Our target is a bacterial DUF952 domain-containing protein: MRTIYKICDASAWREAEEAGVYRGSADDGRDGFIHFSTAEQLAGTLARHFAGQTGLKLIAVDAEGLGPALRWEPSRGGELFPHLYGELHLGAVTGIRDIATFADGRHDLTEVAL

Our starting binder is an antibody Fv: VH: EVQLVQSGAEVKKPGESLKISCKGSGYNFANYWTGWVRQMPGKGLEWMGMIYPANSYTRYSPSFQGQVTISADKSITTAYLQWSSLKASDTAMYYCARATLTSDGWKMGPWGQGTLVTVSS VL: DIVMTQTPLSSPVTLGQPASISCRSSQSDPLFDLSDYLSWLQQRPGQPPRLLIYKASTRFSGVPDRFSGSGAGTDFTLKISRVEAEDVGVYYCMQTLQTPWTFGGGTKVEIK

Computed backbone of the complex, before any changes:
């Protein structure tokens, strides 16, 4: 199993749970695909796009469950990022957790929630 | 009340097909996972797989991939487990259960009452 | 696959005395705490399993407070503070951190 991750607002995820599908953020809609990160890319994603934000969820997704709509495409610095051209059906989701935000705006990615 | 009610016991011969059912009530069946668990006589529990009926997205344990088919019919709130060709080693109790994912992880329950399948010559 | 190892296989207990069941996972995850994906099930004789504990230590609705779960990392424990006759059955730990989901081998609790 290859796990990839989505960071999203808790309210947006609640809406996805009600609908059975996550359709992406506003930025995802503008770009035409849902942005994901690998485990190694998460800290960079949080620092660039989510600094200071609270109420964030980390969503673990089985990349094999997404099929050919998942593409690995170059982004900043030439590094490949997983992009989903389509909706994220909750059947591919394997885990959900909160991401704590420190007072200085950084995020806590340790597996133990406080 | 959330309930899962399974079809009755089956006695079959090797090579026969079989489809057993699990009917959910008291909740929005389409929006919850339904899982299947095998318990061979005198043995522990084995997860077989699960289905999300809203979009028919299905996951299988590798041990059961290609051995069984998991399906659902949303219109009658029923999940199915089926074999195209039964073996004597398929003799077991089969349970369905609702599975729910939240920030608190997965909860597996409530469970159906079980369907005993006996496969013998 | 994640292997869940339960001990003991059998736990004969005098009524009113405590029982303790251990469950160990073969692996963990750096981003997701296994304790959030660790459940305990009870199977009374002739009955389907039922959920007792999820998230390692949270009792499911209607479960008596004599049942408690604890643990961290890969090592978890279910305790029954005072075993009653209705507690006879087989107890399973279960991980849902990754598919395939896996159970421990079971621990039979019985009155001696």
């Amino acid at each position: 199993m290859r796990t990839i991750y989505k960071i999203c607002d808790a309210s947006a995820w609640r809406e996805a749970e009600e609908a059975g599908v996550y359709r992406g953020s506003a930025d995802d809609g503008r770009d035409g695909f849902i942005h994901f990160s690998t485990a190694e890319q998460l800290a960079g994603t949080l620092a660039r796009h989510f600094a200071g934000q609270t109420g964030l969820k980390l969503i673990a997704v089985d990349a094999e469950g997404l099929g050919p709509a998942l593409r690995w495409e170059p982004s900043r610095g030439g590094e490949l990022f997983p992009h989903l051209y389509g909706e994220l059906h909750l059947g591919a989701v394997t885990g959900i957790r909160d991401i704590a935000t420190f007072a200085d705006g950084r995020h806590d990615l340790t597996e133990v929630a406080l | 009340e959330v309930q899962l009610v399974q079809s009755g016991a089956e006695v079959k011969k090797p090579g026969e097909s079989l489809k057993i059912s699990c009917k959910g009530s008291g909740y929005n069946f389409a929006n919850y996972w339904t899982g299947w668990v095998r318990q061979m006589p005198g043995k522990g529990l084995e997860w077989m797989g699960m289905i999300y009926p809203a979009n028919s997205y299905t996951r299988y344990s590798p041990s059961f991939q290609g051995q069984v088919t998991i399906s659902a019919d949303k219109s009658i709130t029923t999940a199915y487990l089926q074999w195209s060709s039964l073996k004597a080693s398929d003799t077991a109790m089969y349970y369905c259960a609702r599975a729910t994912l939240t920030s608190d992880g997965w909860k597996m329950g409530p469970w159906g009452q079980g369907t005993l399948v006996t496969v013998s010559s | 696959d994640i292997v869940m190892t339960q001990t003991p296989l059998s736990s004969p207990v005098t009524l009113g005395q405590p029982a303790s069941i251990s469950c160990r996972s073969s692996q963990s995850d750096p981003l997701f705490d296994l304790s959030d994906y660790l459940s305990w099930l009870q199977q009374r004789p002739g009955q389907p399993p039922r959920l007792l504990i999820y998230k390692a230590s949270t009792r499911f609705s209607g479960v008596p407070d004599r049942f408690s779960g604890s643990g961290a990392g890969t090592d978890f424990t279910l305790k029954i503070s005072r075993v009653e006759a209705e507690d006879v059955g087989v107890y399973y730990c279960m991980q849902t951190l990754q598919t395939p989901w896996t159970f421990g081998g079971g621990t039979k609790v019985e009155i001696k």

I'll mark heavy-chain residues H: and light-chain residues L:, leaving target residues unprefixed. Numbering runs sequentially along each chain.

Let's look at the site. Light-chain CDR1 lies against a largely nonpolar strand surface that includes Tyr5, Leu58, Ala60, Gly95 and Ile96. Heavy-chain CDR2 covers the helical residues Gly65, Gly91 and Ala92, while heavy-chain CDR3 reaches Lys57, Val93 and Ile96.

Every structure and binding effect here is computed, and only experiments could confirm them. We compare each variant with the best design so far, the incumbent.

## Variant 1: L:L31D

We begin in light-chain CDR1, where L:Leu31 rests against Tyr5, Ala39 and Leu42 and hydrogen-bonds to Arg97 through its backbone. With aspartate here, the predicted consequence is much worse binding.

The variant has no reliable bound pose. My inference is that a carboxylate pays too much to shed water against these nonpolar neighbors. We keep leucine.

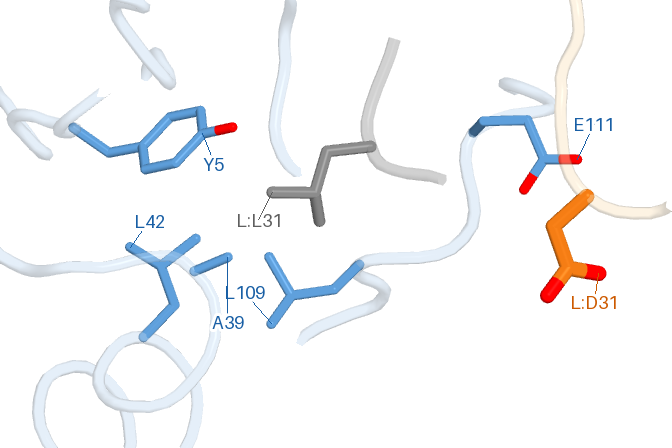
L:L31D is overlaid on the incumbent's pose, with the old side chain gray, the new one orange, and target residues including Tyr5, Ala39 and Leu42 blue. Throughout, dashed lines are the polar contacts of just the one model drawn; only those that persist from model to model count as bonds in the text.

## Variant 2: L:F60A

L:Phe60, in light-chain CDR2, has no lasting contact with the target. Here's my read on cutting it to alanine: probably no real difference in predicted affinity.

Alanine makes no lasting contact either, which may be why. Some heavy-chain contacts shuffle, with H:Tyr57 trading its hydrogen bond to the Gly65 backbone for one to Asp62, but the incumbent stays.

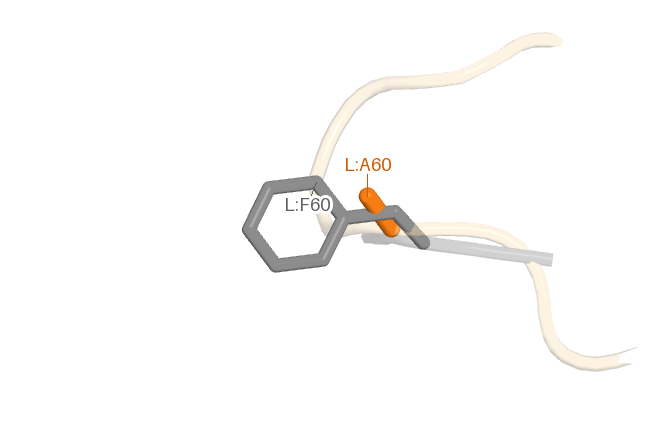
L:F60A is shown with no target residue near enough to draw.

## Variant 3: L:F32S

Back in CDR1, L:Phe32 nestles among Tyr5, Leu58, Ala60, Gly95, Ile96 and Arg97. Serine leaves the modelled hold on the target far looser than the incumbent's.

No convincing pose emerges. A small polar side chain presumably cannot replace the phenyl ring's fit against these strands, so we discard it.

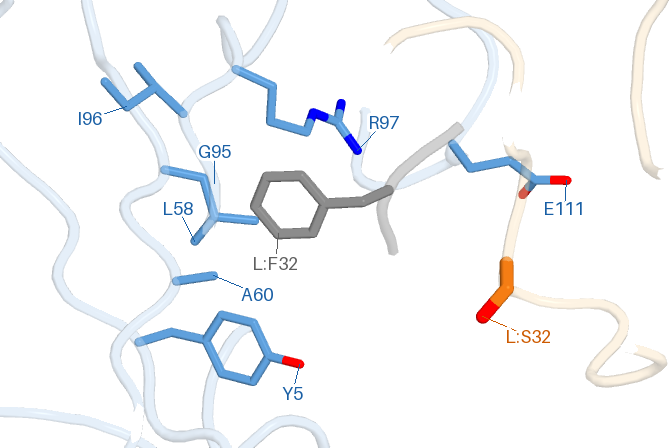
L:F32S is overlaid on the incumbent's pose near Tyr5, Leu58, Ala60 and Gly95 through Arg97.

## Variant 4: H:R59Y

In heavy-chain CDR2, H:Arg59 hydrogen-bonds to the backbones of Gly91 and Ala92 and leans on Ala92. Looking at tyrosine in its place, the computed binding verdict is strongly unfavorable.

The complex is too uncertain to give us new contacts. Arginine offers several hydrogen-bond donors on a flexible, positively charged arm, which tyrosine probably cannot mimic. Arginine stays.

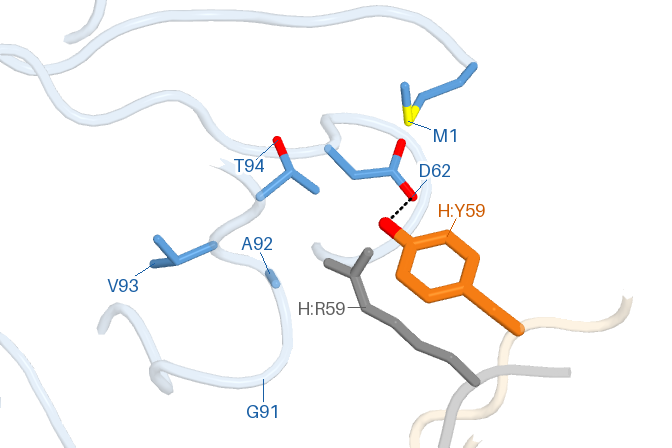
H:R59Y is shown with Met1, Asp62 and Gly91 through Thr94.

## Variant 5: H:R59F

Now the same arginine, with its bonds to Gly91 and Ala92, becomes phenylalanine. Where this substitution is made, predicted affinity falls steeply.

Again we have no trustworthy pose, and we keep arginine. A ring fares badly with or without a hydroxyl, suggesting that this position depends on arginine's charge, reach or hydrogen bonding.

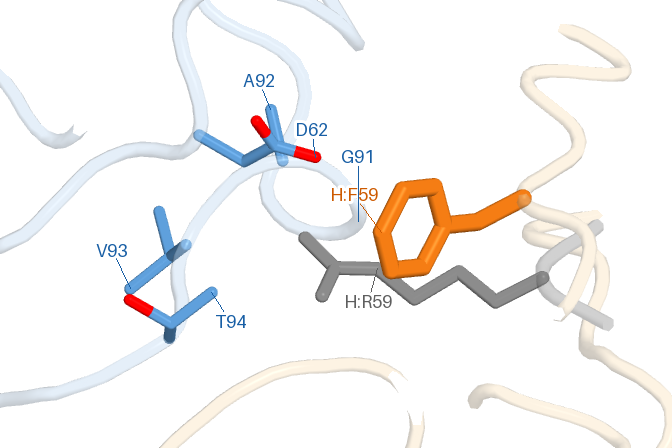
H:R59F is shown with Asp62 and Gly91 through Thr94.

## Variant 6: H:W33V

H:Trp33, in heavy-chain CDR1, lies against Gly91. The valine variant is predicted to be a better binder than the incumbent.

Valine only grazes Gly91, but the neighboring CDR2 resettles. H:Tyr52 gives up packing against Gly20 for His89 and Gly91, H:Tyr57 moves its hydrogen bond from the Gly65 backbone to Asp62, and H:Asn55 loses its bond to His89. Removing bulk may let that loop sit better, although similar shifts accompany L:F60A without benefit. We carry H:W33V forward.

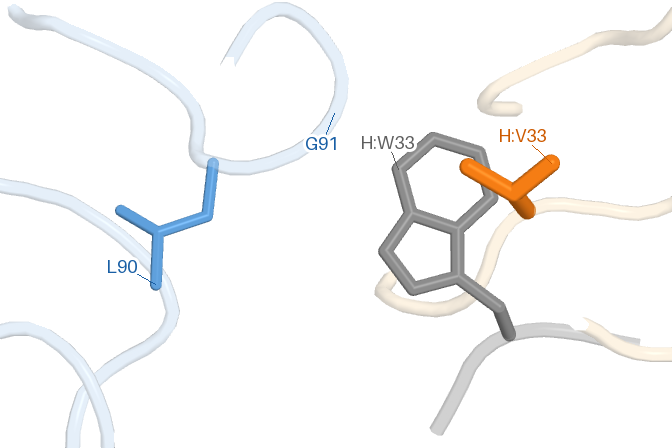
H:W33V is shown beside Leu90 and Gly91.

## Variant 7: L:F32Q

On this new background, glutamine replaces L:Phe32 in its niche around Tyr5, Leu58 and Ile96. The consequence, as modelled, is that binding worsens sharply.

The binder cannot be placed with confidence. Glutamine is longer than serine, but its polar amide seems no better a match for this surface. Phenylalanine remains.

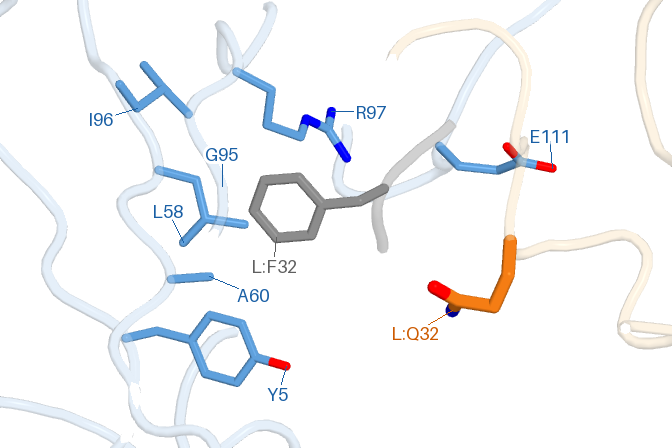
L:F32Q is overlaid on the incumbent's pose near Tyr5, Leu58, Ala60 and Gly95 through Arg97.

## Variant 8: H:Y32S

H:Tyr32 sits next to our new valine and makes no consistent target contact. My read on serine here: probably a gain in affinity, going by the prediction.

Serine makes no consistent contact either, and nothing changes elsewhere in the interface, so the contacts don't explain the gain. H:Y32S joins H:W33V in the incumbent.

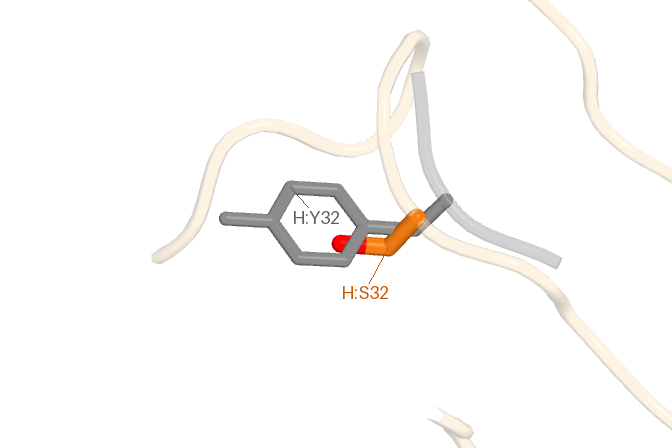
H:Y32S is shown with no target residue within drawing range.

## Variant 9: L:T99E

In light-chain CDR3, L:Thr99 just brushes Met1. Glutamate leaves the binder's predicted grip looser than the incumbent's.

It packs more fully against Met1, but brings a negative charge near Asp62. In the incumbent, H:Arg59 now forms salt bridges with Asp62 and Glu64. Here those disappear, the arginine returns to the Gly91 backbone, and H:Tyr57 shifts toward Glu64 and Gly65. Repulsion plausibly contributes, though losing threonine itself may also matter. We keep threonine.

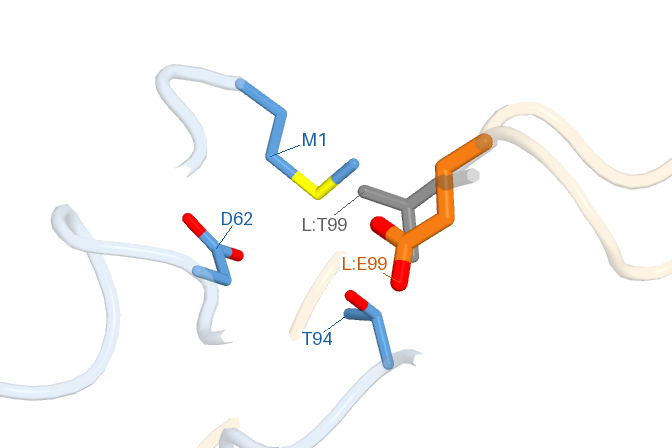
L:T99E is shown with Met1, Asp62 and Thr94.

## Variant 10: H:L101Q

H:Leu101, in heavy-chain CDR3, lies across Val93, Thr94 and Ile96. Looking at glutamine here, the predicted binding verdict is neutral.

Glutamine retains only the Ile96 contact, while H:Ser103 gains a hydrogen bond to Glu17. That bond may offset the lost packing. With no net gain, leucine stays.

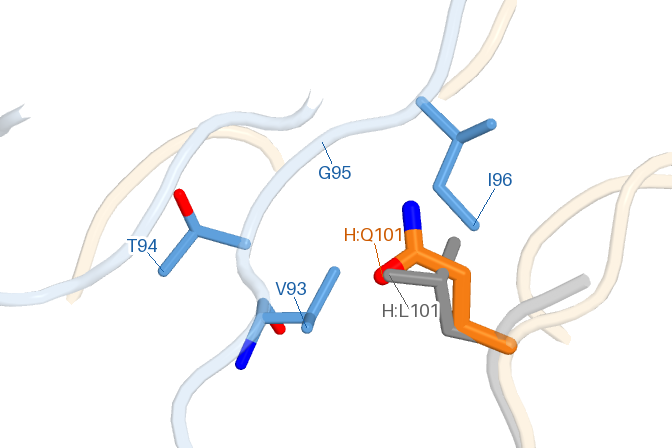
H:L101Q is shown alongside Val93 through Ile96.

## Variant 11: L:Y37H

L:Tyr37, in light-chain CDR1, covers Gly95 and hydrogen-bonds to the Ile96 backbone. Where histidine takes over, computed affinity drops a long way.

Histidine merely skims Thr94 and Gly95, and the hydrogen bond is gone, probably because the shorter side chain cannot reach. Elsewhere, packing against Leu42 and Leu90 and the Glu64 salt bridge are lost. New heavy-chain hydrogen bonds to Ala19 and His89 apparently don't compensate, and we retain tyrosine.

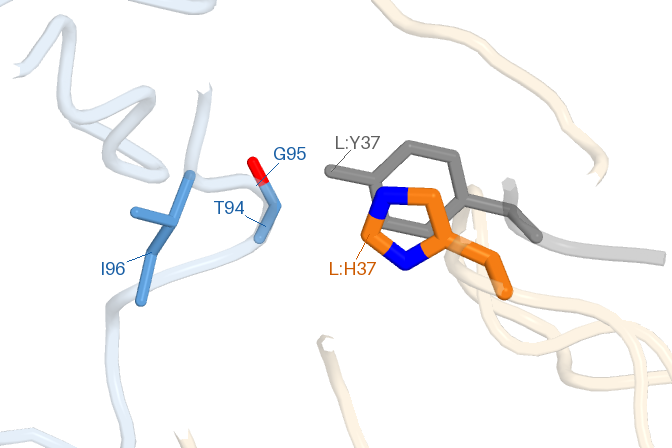
L:Y37H is shown with Thr94, Gly95 and Ile96.

## Variant 12: L:F32Y

This substitution adds just a hydroxyl to L:Phe32, the ring seated among Tyr5, Leu58, Ala60 and their neighbors. The variant is expected to be a far worse binder than the incumbent.

There is no dependable pose to inspect. I suspect the hydroxyl finds neither room nor a hydrogen-bond partner, so being aromatic isn't enough. The incumbent stands.

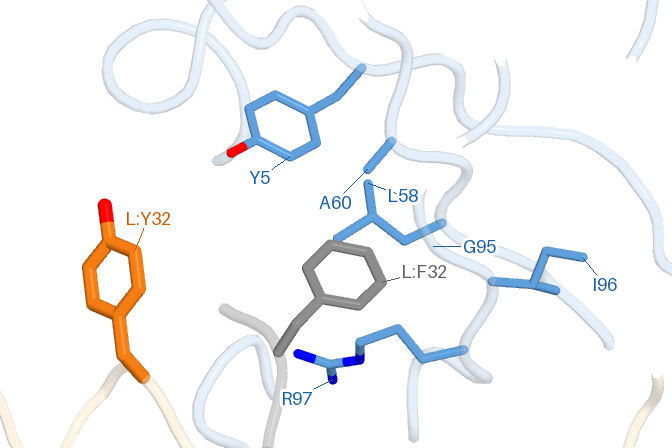
L:F32Y is overlaid on the incumbent's pose among Tyr5, Leu58, Ala60 and Gly95 through Arg97.

## Variant 13: L:F32W

Tryptophan now puts a larger ring system where L:Phe32 meets those same strand residues. The computed consequence is a large loss of binding.

Notice that tryptophan touches all the residues phenylalanine does, while neighboring L:Leu31 loses Leu42. That hardly accounts for so large a loss. Taking the substitutions here together, I infer a niche selective for both shape and nonpolar character. We keep phenylalanine.

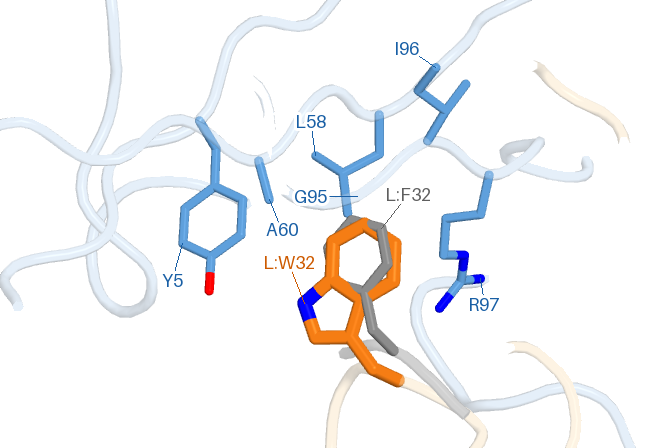
L:F32W is shown among Tyr5, Leu58, Ala60 and Gly95 through Arg97.

## Variant 14: L:T99S

Serine removes a methyl group from L:Thr99, which lightly touches Met1. My read of the prediction: probably a loss in affinity.

Serine touches Met1 just as lightly, so the contacts offer no explanation. Since glutamate also loses ground, threonine's branched shape may help support the loop. Threonine stays.

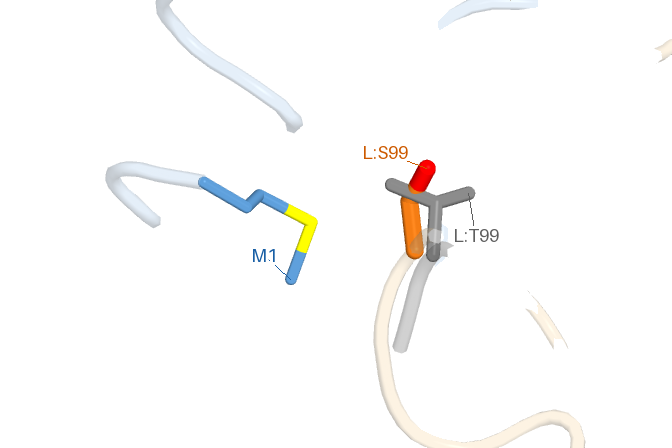
L:T99S is shown beside Met1.

## Variant 15: L:D33N

In light-chain CDR1, L:Asp33 makes glancing contact with Glu111. Asparagine leaves the modelled hold on the target about as it was.

The neutral amide settles against Glu111, perhaps because like charges no longer meet, but this contact seems to matter little. We don't carry it forward.

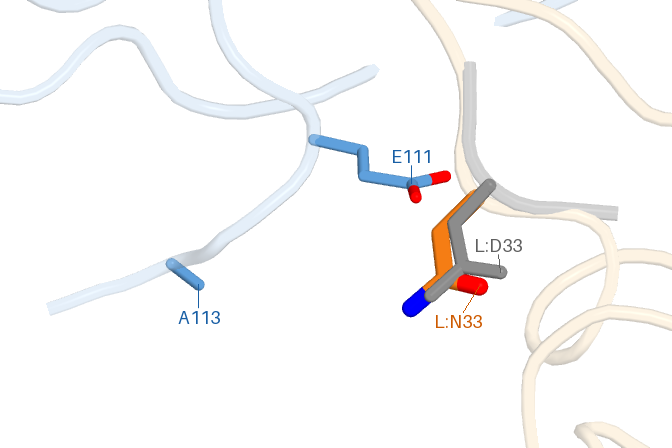
L:D33N is shown with Glu111 and Ala113.

## The resulting design

The best design overall combines H:W33V and H:Y32S: VH: EVQLVQSGAEVKKPGESLKISCKGSGYNFANSVTGWVRQMPGKGLEWMGMIYPANSYTRYSPSFQGQVTISADKSITTAYLQWSSLKASDTAMYYCARATLTSDGWKMGPWGQGTLVTVSS VL: DIVMTQTPLSSPVTLGQPASISCRSSQSDPLFDLSDYLSWLQQRPGQPPRLLIYKASTRFSGVPDRFSGSGAGTDFTLKISRVEAEDVGVYYCMQTLQTPWTFGGGTKVEIK

It is predicted to bind far better than the starting antibody, with moderate confidence in the modelled interface.

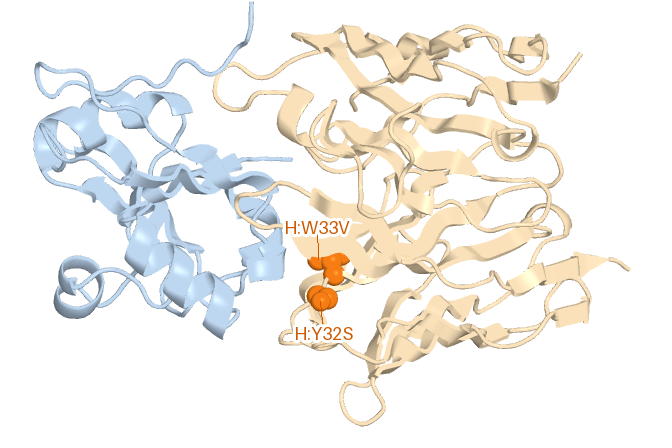
The whole final complex shows the target in pale blue and the binder in pale orange, with the H:Y32S and H:W33V side chains as orange spheres.

So what does this target want? On its strand surface, the predictions favor nonpolar L:Leu31, a plain phenyl ring at L:Phe32, and L:Tyr37 reaching the Ile96 backbone. Beside acidic Asp62 and Glu64, they favor positively charged H:Arg59, with H:Tyr52 and H:Tyr57 covering the area around Gly91, though those tyrosines go untested. They also prefer the smaller H:Ser32 and H:Val33 to the original aromatics, while tolerating H:L101Q, L:D33N and L:F60A.

They argue against a negative charge replacing L:Leu31, anything more polar or bulkier replacing L:Phe32, a shorter ring replacing L:Tyr37, aromatics replacing H:Arg59, and glutamate or serine replacing L:Thr99. Overall, the predictions favor preserving the closely fitted contacts and trimming bulk in heavy-chain CDR1.